# Editing an antibody Fv against an Algoriphagus nucleotidyltransferase domain protein

The target was a polymerase beta nucleotidyltransferase domain-containing protein from Algoriphagus: MESIALNLDELAKLRKILSENGVSKAFLFGSVVTKNFDPDKSDLDILVDLEEKDPLKRGEKLLSIWDEIEFALGRRVDLVNLESLKNPILIEEIHKSKVLCYDREGEKMDV

The starting Fv was: VH: QVQLQESGPGLVKPSETLSLTCTVSGYSGSSESEWNWIRQPFGKGLEWMGYISSSGSTNFNPSLKNRVTISRDTSKNQFSLKLSSVTAADTAVYYCARRLKDKPIHYWGQGTTVTVSS VL: DIQMTQSPSSLSASVGDRVTITCRASQDISNKLNWYQQKPGKAPKLLIYYANSLRSGVPSRFSGSGSGTDYTFTISSLQPEDIATYFCQQDYSDVLTFGGGTKLEIK

A model of the two together, with the target as the first chain:
């Protein structure tokens, strides 16, 4: 939130889509968590951890989530599944910059 | 709004090398992508020519018989196509396109027409 | 290479008609089949992905079906703005291939 370039309405739309689609955690990374984000041109980079374990069904879910977020926010979205990360440069960049934007367990911590 | 834009000569002589550049905007470099060239002869179908990935790996359409080279200039956010030994059959609209890993191609440039003529 | 055989190559229909276009892959592509609409002078636009998933914002009159090697694209009630060329494309393989396209006209 503190270094995230999305406004509160956009974050609310994003979190609603993630919560409705079996995402356990999601992080923003890349330019959206920096001062370099161009709201008109920059990709929205999102890392998700999905509940679905079957690789084929998980692939279908990722496509659906990607499509919904792009439509709802009107932005180009680069949606990355945690289990599909193989590029060591990308993995390191994500670790350095990622900001938690959704956690299903956090929504259940009303105690 | 413009995400991918092709540039290069619109006219190329037979036997020479066709050279095009795609300028990319809004790409942060933080995700894995394939940077594609796709062409379409007038009134005909689309032909995938190849890609270069963000990590520098390439893959080319075997039907182009090793005439294709695709390269990146990351300092300029550009990637380029070279097609050698062109003939009239290489006259087409050329598109650059971005494919996110494991997703359909849906980010296309507006296309540039290249005519091969003596 | 996975060959994509699309038919018909051209089609003329009236407004309100049901339109069906077929695409056959030379091998099982596990529903990794996309449908694109291309209007004159424009880049292709993705309508359907993963064989039958309608991209958000695309009118519900468009649909896709099929599995394995045989896939179908349908416009349930043709509208004047649907004049375009339609392409199937597989992304099962690292070598992407397109169908030959179907030019759709209003008669």
């Amino acid at each position: 939130m503190e270094s995230i370039a999305l406004n509160l309405d956009e974050l609310a739309k994003l979190r609603k889509i993630l919560s409705e689609n079996g995402v356990s955690k999601a992080f923003l990374f890349g330019s959206v968590v920096t001062k370099n984000f161009d709201p008109d041109k920059s990709d929205l980079d999102i890392l998700v951890d999905l509940e679905e374990k079957d690789p084929l069904k998980r692939g279908e879910k990722l496509l659906s989530i990607w499509d919904e977020i792009e439509f709802a926010l009107g932005r180009r979205v680069d949606l990355v599944n945690l289990e599909s990360l193989k590029n060591p440069i990308l993995i390191e960049e994500i670790h350095k910059s990622k900001v938690l934007c959704y956690d299903r367990e956090g929504e259940k911590m009303d105690v | 709004q413009v995400q991918l834009q092709e540039s290069g000569p619109g006219l190329v002589k037979p036997s020479e090398t066709l050279s095009l550049t795609c300028t990319v905007s809004g790409y942060s470099g933080s995700s894995e992508s394939e940077w594609n060239w796709i062409r379409q002869p007038f009134g005909k179908g689309l032909e995938w020519m190849g890609y270069i990935s963000s990590s520098g790996s390439t893959n080319f359409n075997p039907s182009l018989k090793n005439r294709v080279t695709i390269s990146r200039d990351t300092s300029k956010n550009q990637f380029s196509l070279k097609l050698s030994s062109v003939t009239a059959a290489d006259t087409a609209v050329y598109y650059c396109a971005r494919r996110l890993k494991d997703k359909p191609i849906h980010y296309w440039g507006q296309g540039t027409t290249v005519t091969v003529s003596s | 290479d996975i060959q994509m055989t699309q038919s018909p190559s051209s089609l003329s229909a009236s407004v309100g008609d049901r339109v069906t276009i077929t695409c056959r892959a030379s091998q099982d592509i596990s529903n990794k089949l996309n449908w694109y609409q291309q209007k004159p002078g424009k880049a292709p636009k993705l309508l359907i992905y993963y064989a039958n998933s309608l991209r958000s914002g695309v009118p519900s009159r468009f649909s896709g079906s099929g599995s394995g090697t045989d896939y179908t694209f349908t416009i349930s009630s043709l509208q004047p703005e649907d004049i375009a060329t339609y392409f199937c494309q597989q992304d099962y393989s690292d070598v992407l291939t397109f169908g030959g396209g179907t030019k759709l006209e209003i008669k």

Binder residues are marked HC (heavy chain) or LC (light chain), and unmarked residues belong to the target. Numbering is sequential along each chain. All structures and binding effects here were inferred by computation, not observed.

The site combined a helical face, bearing L63, W66, D67 and E70, with strands and loops bearing D43, D45, R76 and D78. Each variant was compared with the baseline, the best design up to that point.

## LC Y49R

LC Y49R yielded a binder predicted to grip the target less firmly than the baseline. This framework tyrosine had rested against L63 and D67. Arginine might pair with an aspartate, but it is probably a poorer cover for leucine. The variant could not be placed reliably, and the edit was dropped.

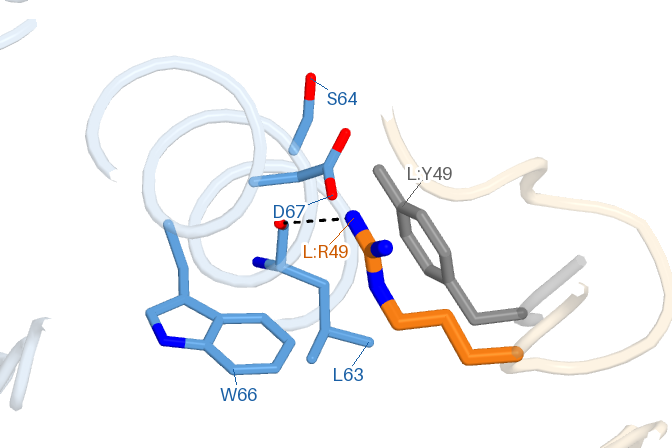
LC Y49R near target L63, W66 and D67, with the old side chain gray, the new one orange and target residues blue. In every panel, a dashed line is a polar contact in that particular model; the description keeps to bonds found in a majority of the models.

## HC S28K + LC S56D

This variant's predicted grip was looser than before, and it was discarded. HC S28 in CDR-H1 had only grazed D45, while LC S56 in CDR-L2 had hydrogen-bonded to D67 and touched F71. An aspartate beside D67 could be repelled, but with two edits and an uncertain pose, the cause remained open.

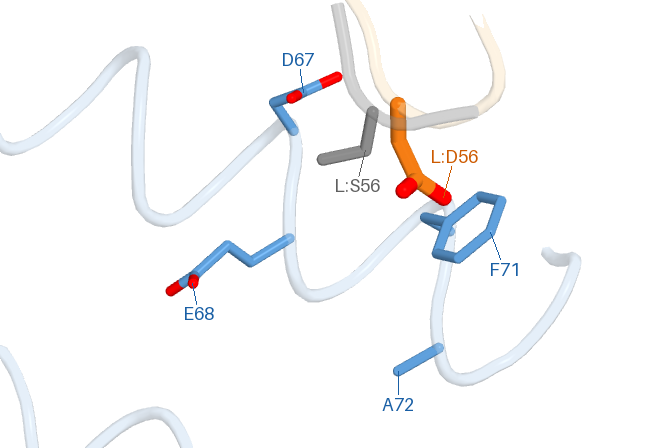
LC S56D, overlaid on the baseline pose, near target D67, E68 and F71.

## HC S33D

Given HC S33D, the binder was expected to bind about the same, so the baseline stood. The CDR-H1 serine had no persistent contact. Aspartate brought a like charge near D78, and HC H106 lost its hydrogen bond to E70, yet neither change carried an evident cost.

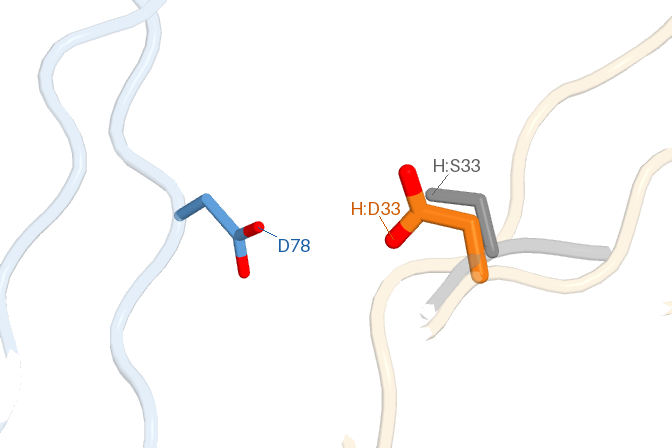
HC S33D near target D78.

## HC G26W + HC S30F

With HC G26W + HC S30F, predicted affinity improved, and the pair entered the baseline. In CDR-H1, HC G26 had skimmed the K41–D43 loop, whereas tryptophan lay against D38 and K41. HC S30 had touched F29 and hydrogen-bonded to D45; phenylalanine gave up that bond and met F29, G30 and L90. HC Q1 also reached K41. The larger rings may have buried more surface, though neither edit was tested alone.

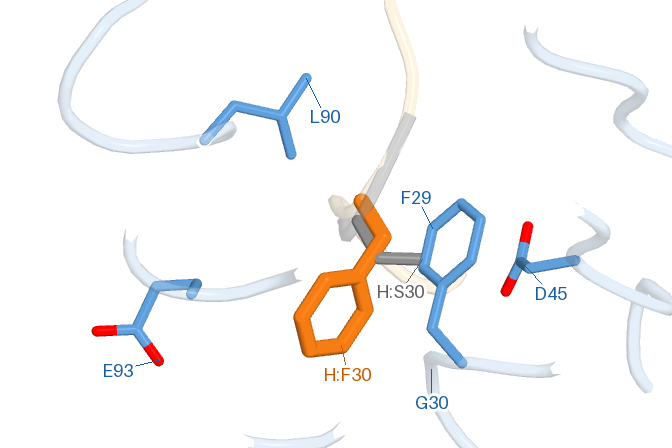
HC S30F near target F29, G30, D45 and L90.

## LC R55F

Judged against the baseline, the LC R55F variant's modelled hold was far looser, and it was rejected. This CDR-L2 arginine had lain against W66 and formed salt bridges with D67 and E70. No dependable pose emerged, but phenylalanine's inability to pair with those acids was a likely explanation.

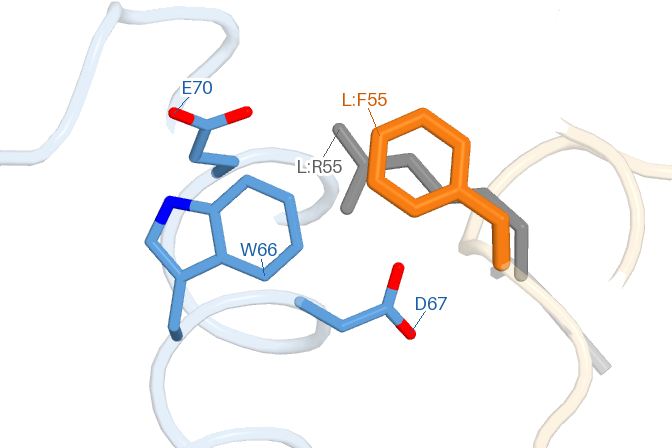
LC R55F, overlaid on the baseline pose, near target W66, D67 and E70.

## LC Y50R + LC R55N

The computed outcome of LC Y50R + LC R55N was a large loss of binding, and neither was kept. LC Y50 in CDR-L2 had hydrogen-bonded to E60 and covered L63. Neutral asparagine again removed the LC R55 salt bridges, and a new arginine nearby evidently did not compensate. The pose was unresolved, and the edits' effects could not be separated.

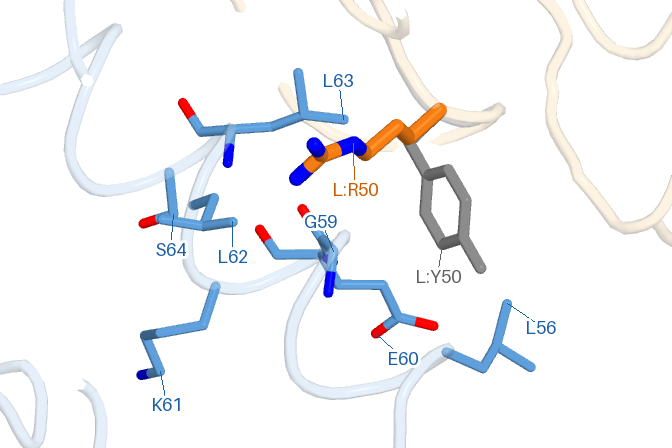
LC Y50R, overlaid on the baseline pose, near target E60 and L63.

## HC P104V

HC P104V yielded a binder predicted to grip more firmly, and it became the baseline. The CDR-H3 proline had leaned on W66, whereas valine sat against L63, which LC Y50 no longer touched. Hydrogen bonds appeared from HC Q3 to D43 and from LC Y49 to D67, and HC F30 met E93. Valine is nonpolar but constrains the backbone less than proline, which may have let the loop settle against the helix.

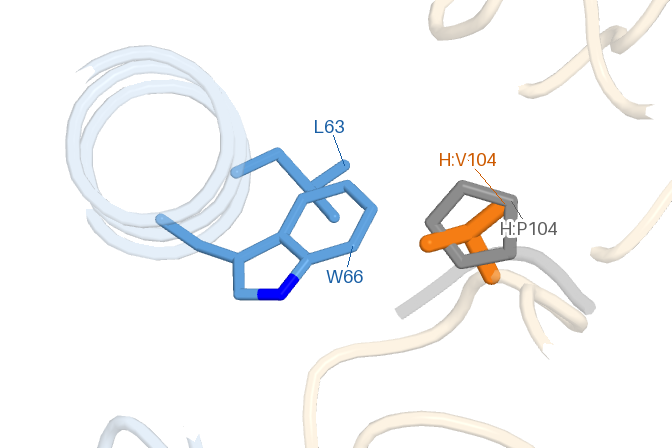
HC P104V near target L63 and W66.

## HC Y27A + HC L100F

This variant's predicted grip was tighter than before, and both edits were carried forward. HC L100 in CDR-H3 had touched W66; phenylalanine instead spread across D43, R76, V77 and D78. HC 27 made only glancing contact as either residue. Nearby, HC S28 gained a backbone hydrogen bond to D43 and HC E32 bonded to N87, while contacts from HC Q1 to K41, HC Q3 to D43 and HC F30 to F29 lapsed. The broad ring plausibly fitted this surface better, but alanine may also have helped CDR-H1 rearrange.

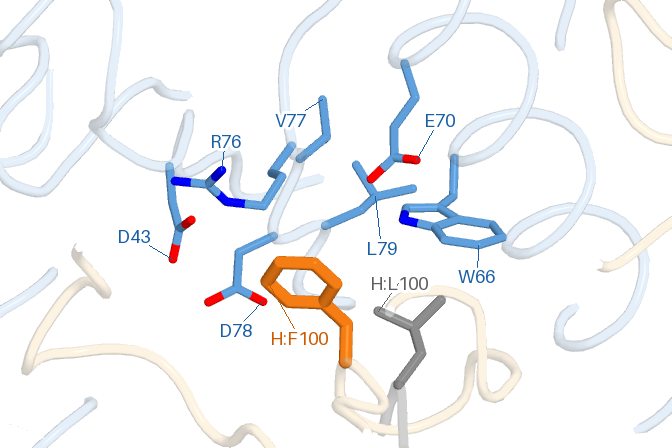
HC L100F near target D43, W66, R76, V77 and D78.

## HC W26G + HC F30S

Given these reversions, the binder was expected to bind much as before, and the baseline was retained. The rings had touched K41 and E93. Now HC G26 bonded backbone to backbone with D43, HC S30 hydrogen-bonded to E93 and HC E32 met L90, while HC S28 released D43. In this background, polar contacts apparently could stand in for the rings.

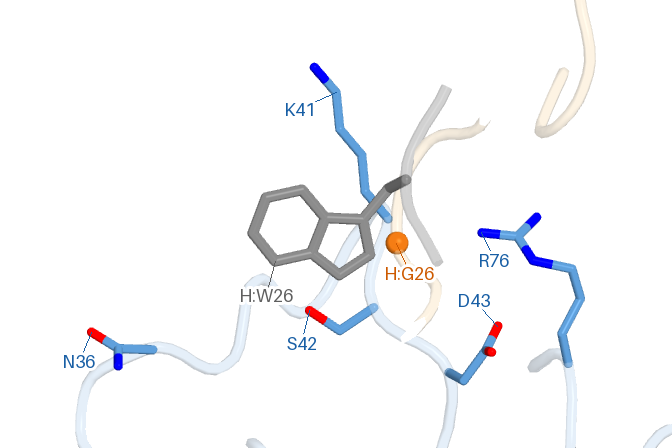
HC W26G near target K41, S42 and D43.

## HC F30H + HC K103W

Against the baseline, this variant's modelled hold was much looser, and it was set aside. HC K103 in CDR-H3 had lain among L62, L63, W66 and L79 and hydrogen-bonded to the L79 backbone. Tryptophan kept those neighbors but lost the bond. At HC 30, histidine exchanged E93 for F29 and D45, and the bonds from HC S28 to D43 and HC E32 to N87 disappeared. Lysine's slender stem and polar tip may have suited its niche better, though either edit could have been responsible.

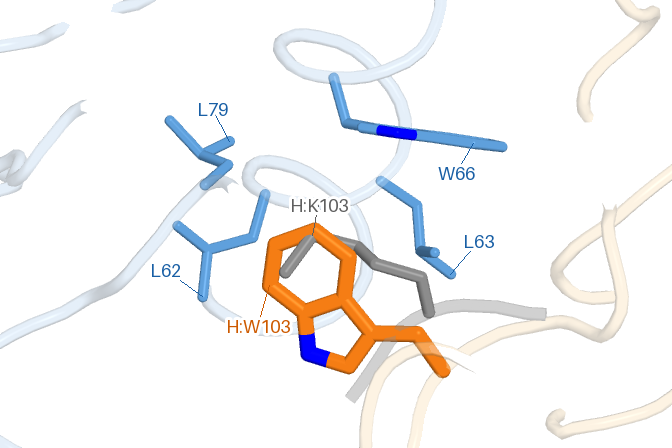
HC K103W near target L62, L63, W66 and L79.

## HC R98Y + HC D102S

With this CDR-H3 pair, predicted affinity worsened sharply, and the baseline stood. HC R98 had formed a salt bridge with D43 despite the like charge of nearby R76. Tyrosine merely brushed D43, and HC S28 lost its contact there too. HC 102 was peripheral before and after, making the missing salt bridge the likelier cause.

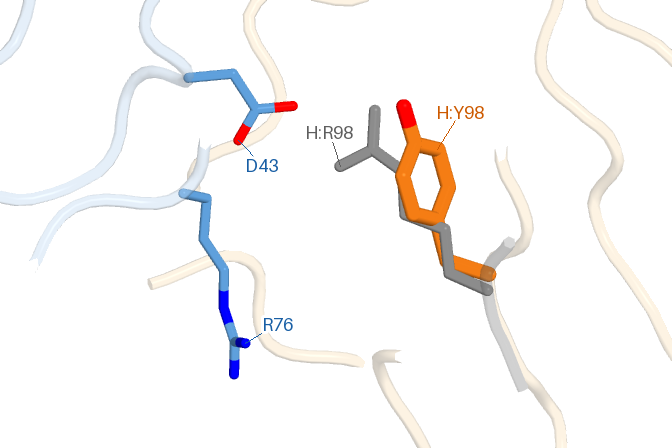
HC R98Y near target D43 and R76.

## HC Y107R

The computed outcome of HC Y107R was a large loss of binding, so tyrosine stayed. Its ring, in CDR-H3, had contacted E70 and R76, with a hydrogen bond to E70. Arginine could pair with E70 but would lack the ring and risk repelling R76. This remained an inference, since no reliable pose was found.

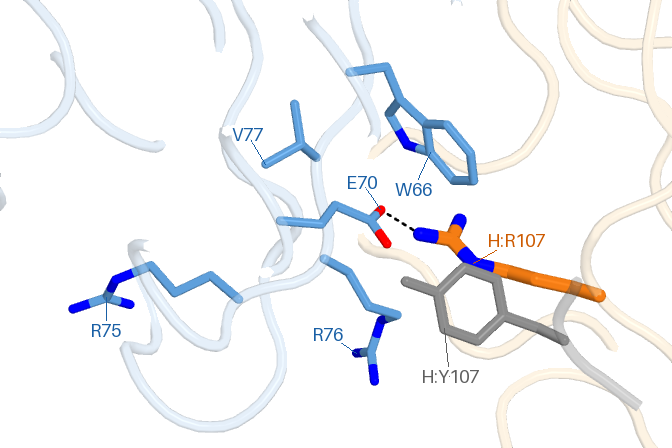
HC Y107R near target E70, R75 and R76.

## HC F100G + LC Y49I

These edits yielded a binder predicted to grip far less firmly, and they were discarded. The pose changed: HC G100 only grazed D67, abandoning the surface around R76. LC Y49 had contacted L63 and S64 and hydrogen-bonded to D67, whereas isoleucine just skimmed S64. Removing both rings probably weakened the anchoring on both parts of the site.

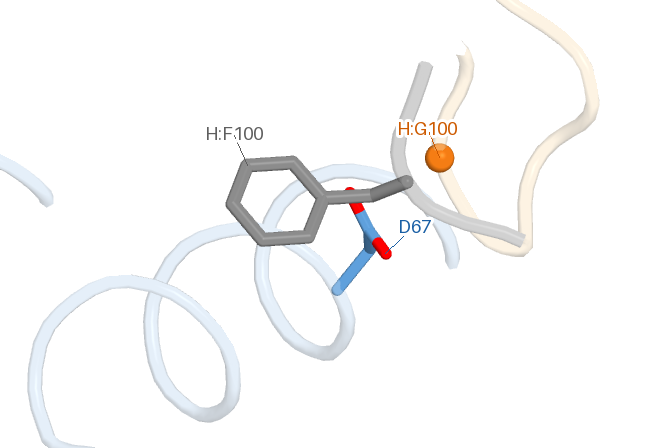
HC F100G near target D67, with the old binder overlaid on the new pose.

## HC S28N + HC D102K

This variant's predicted grip was much looser than before, and it was dropped. HC S28 had bonded to D45 and, through its backbone, to D43, while HC D102 had only brushed L63 and S84. Asparagine may have crowded the serine's space, or the charge reversal may have disturbed CDR-H3. Without a trustworthy pose, contacts could not settle the question.

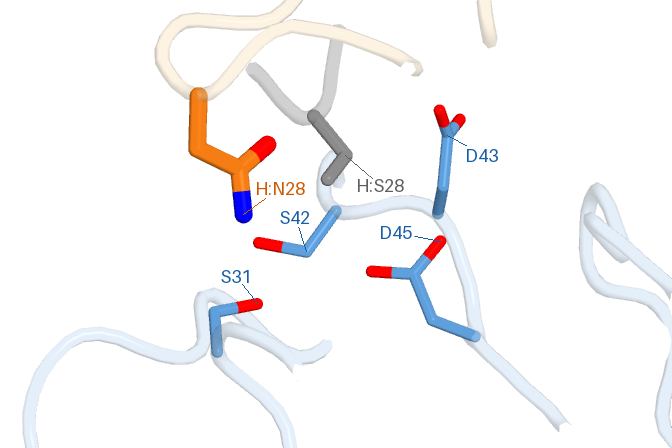
HC S28N, overlaid on the baseline pose, near target D43 and D45.

## HC R98E + LC S30K

Given these edits, the binder was expected to bind worse, and the baseline was kept. HC E98 traded the D43 salt bridge for one with R76, while HC Q3 left R76 and HC S28 lost its backbone bond to D43. LC 30 in CDR-L1 made no steady contact either way. As with tyrosine, losing the pairing with D43 seemed costly, even with a replacement bridge.

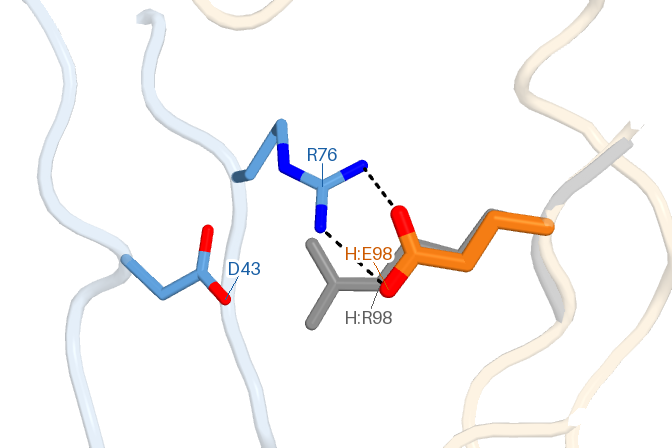
HC R98E near target D43 and R76.

## HC Y107G + LC R55I

With this pair, predicted affinity fell steeply, and neither edit was adopted. Glycine removed the ring beside E70 and R76, and isoleucine removed the charge facing D67 and E70. The pose was indeterminate, but the loss agreed with earlier replacements at both positions.

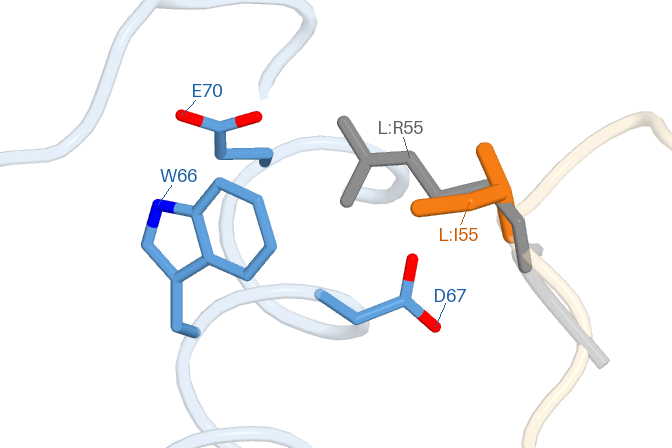
LC R55I, overlaid on the baseline pose, near target W66, D67 and E70.

## What the target asks of a binder

The best design carried HC G26W + HC Y27A + HC S30F + HC L100F + HC P104V. It was predicted to bind far better than the start, with moderate confidence in its interface.

Its sequence was: VH: QVQLQESGPGLVKPSETLSLTCTVSWASGFSESEWNWIRQPFGKGLEWMGYISSSGSTNFNPSLKNRVTISRDTSKNQFSLKLSSVTAADTAVYYCARRFKDKVIHYWGQGTTVTVSS VL: DIQMTQSPSSLSASVGDRVTITCRASQDISNKLNWYQQKPGKAPKLLIYYANSLRSGVPSRFSGSGSGTDYTFTISSLQPEDIATYFCQQDYSDVLTFGGGTKLEIK

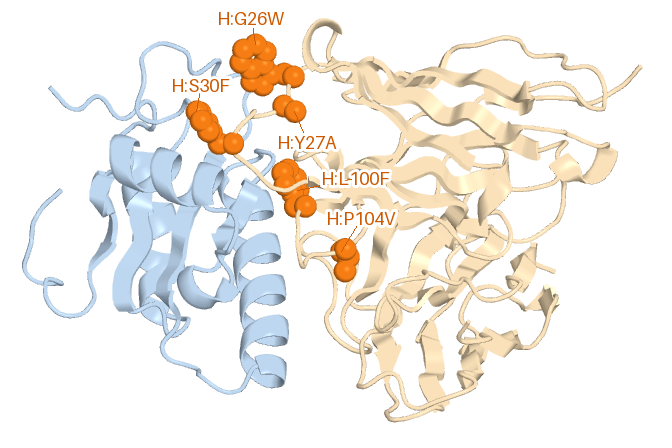
The final complex, with the target pale blue, the binder pale orange and changed side chains as orange spheres.

On the helix, the predictions favored arginine at LC 55 for D67 and E70, tyrosine at LC 49 beside L63, tyrosine at HC 107 between E70 and R76, and nonpolar valine at HC 104, which finally rested against W66. Evidence from paired edits also supported arginine at HC 98 for D43, an aromatic ring at HC 100, lysine at HC 103 reaching the L79 backbone, tyrosine at LC 50, and small serines at HC 28 and LC 56. HC 26 and HC 30 ultimately accepted either the aromatic pair or the original small residues.

The predictions argued against removing the arginines that paired with target acids, and against trading the interface tyrosines for arginine simply because acids lay nearby.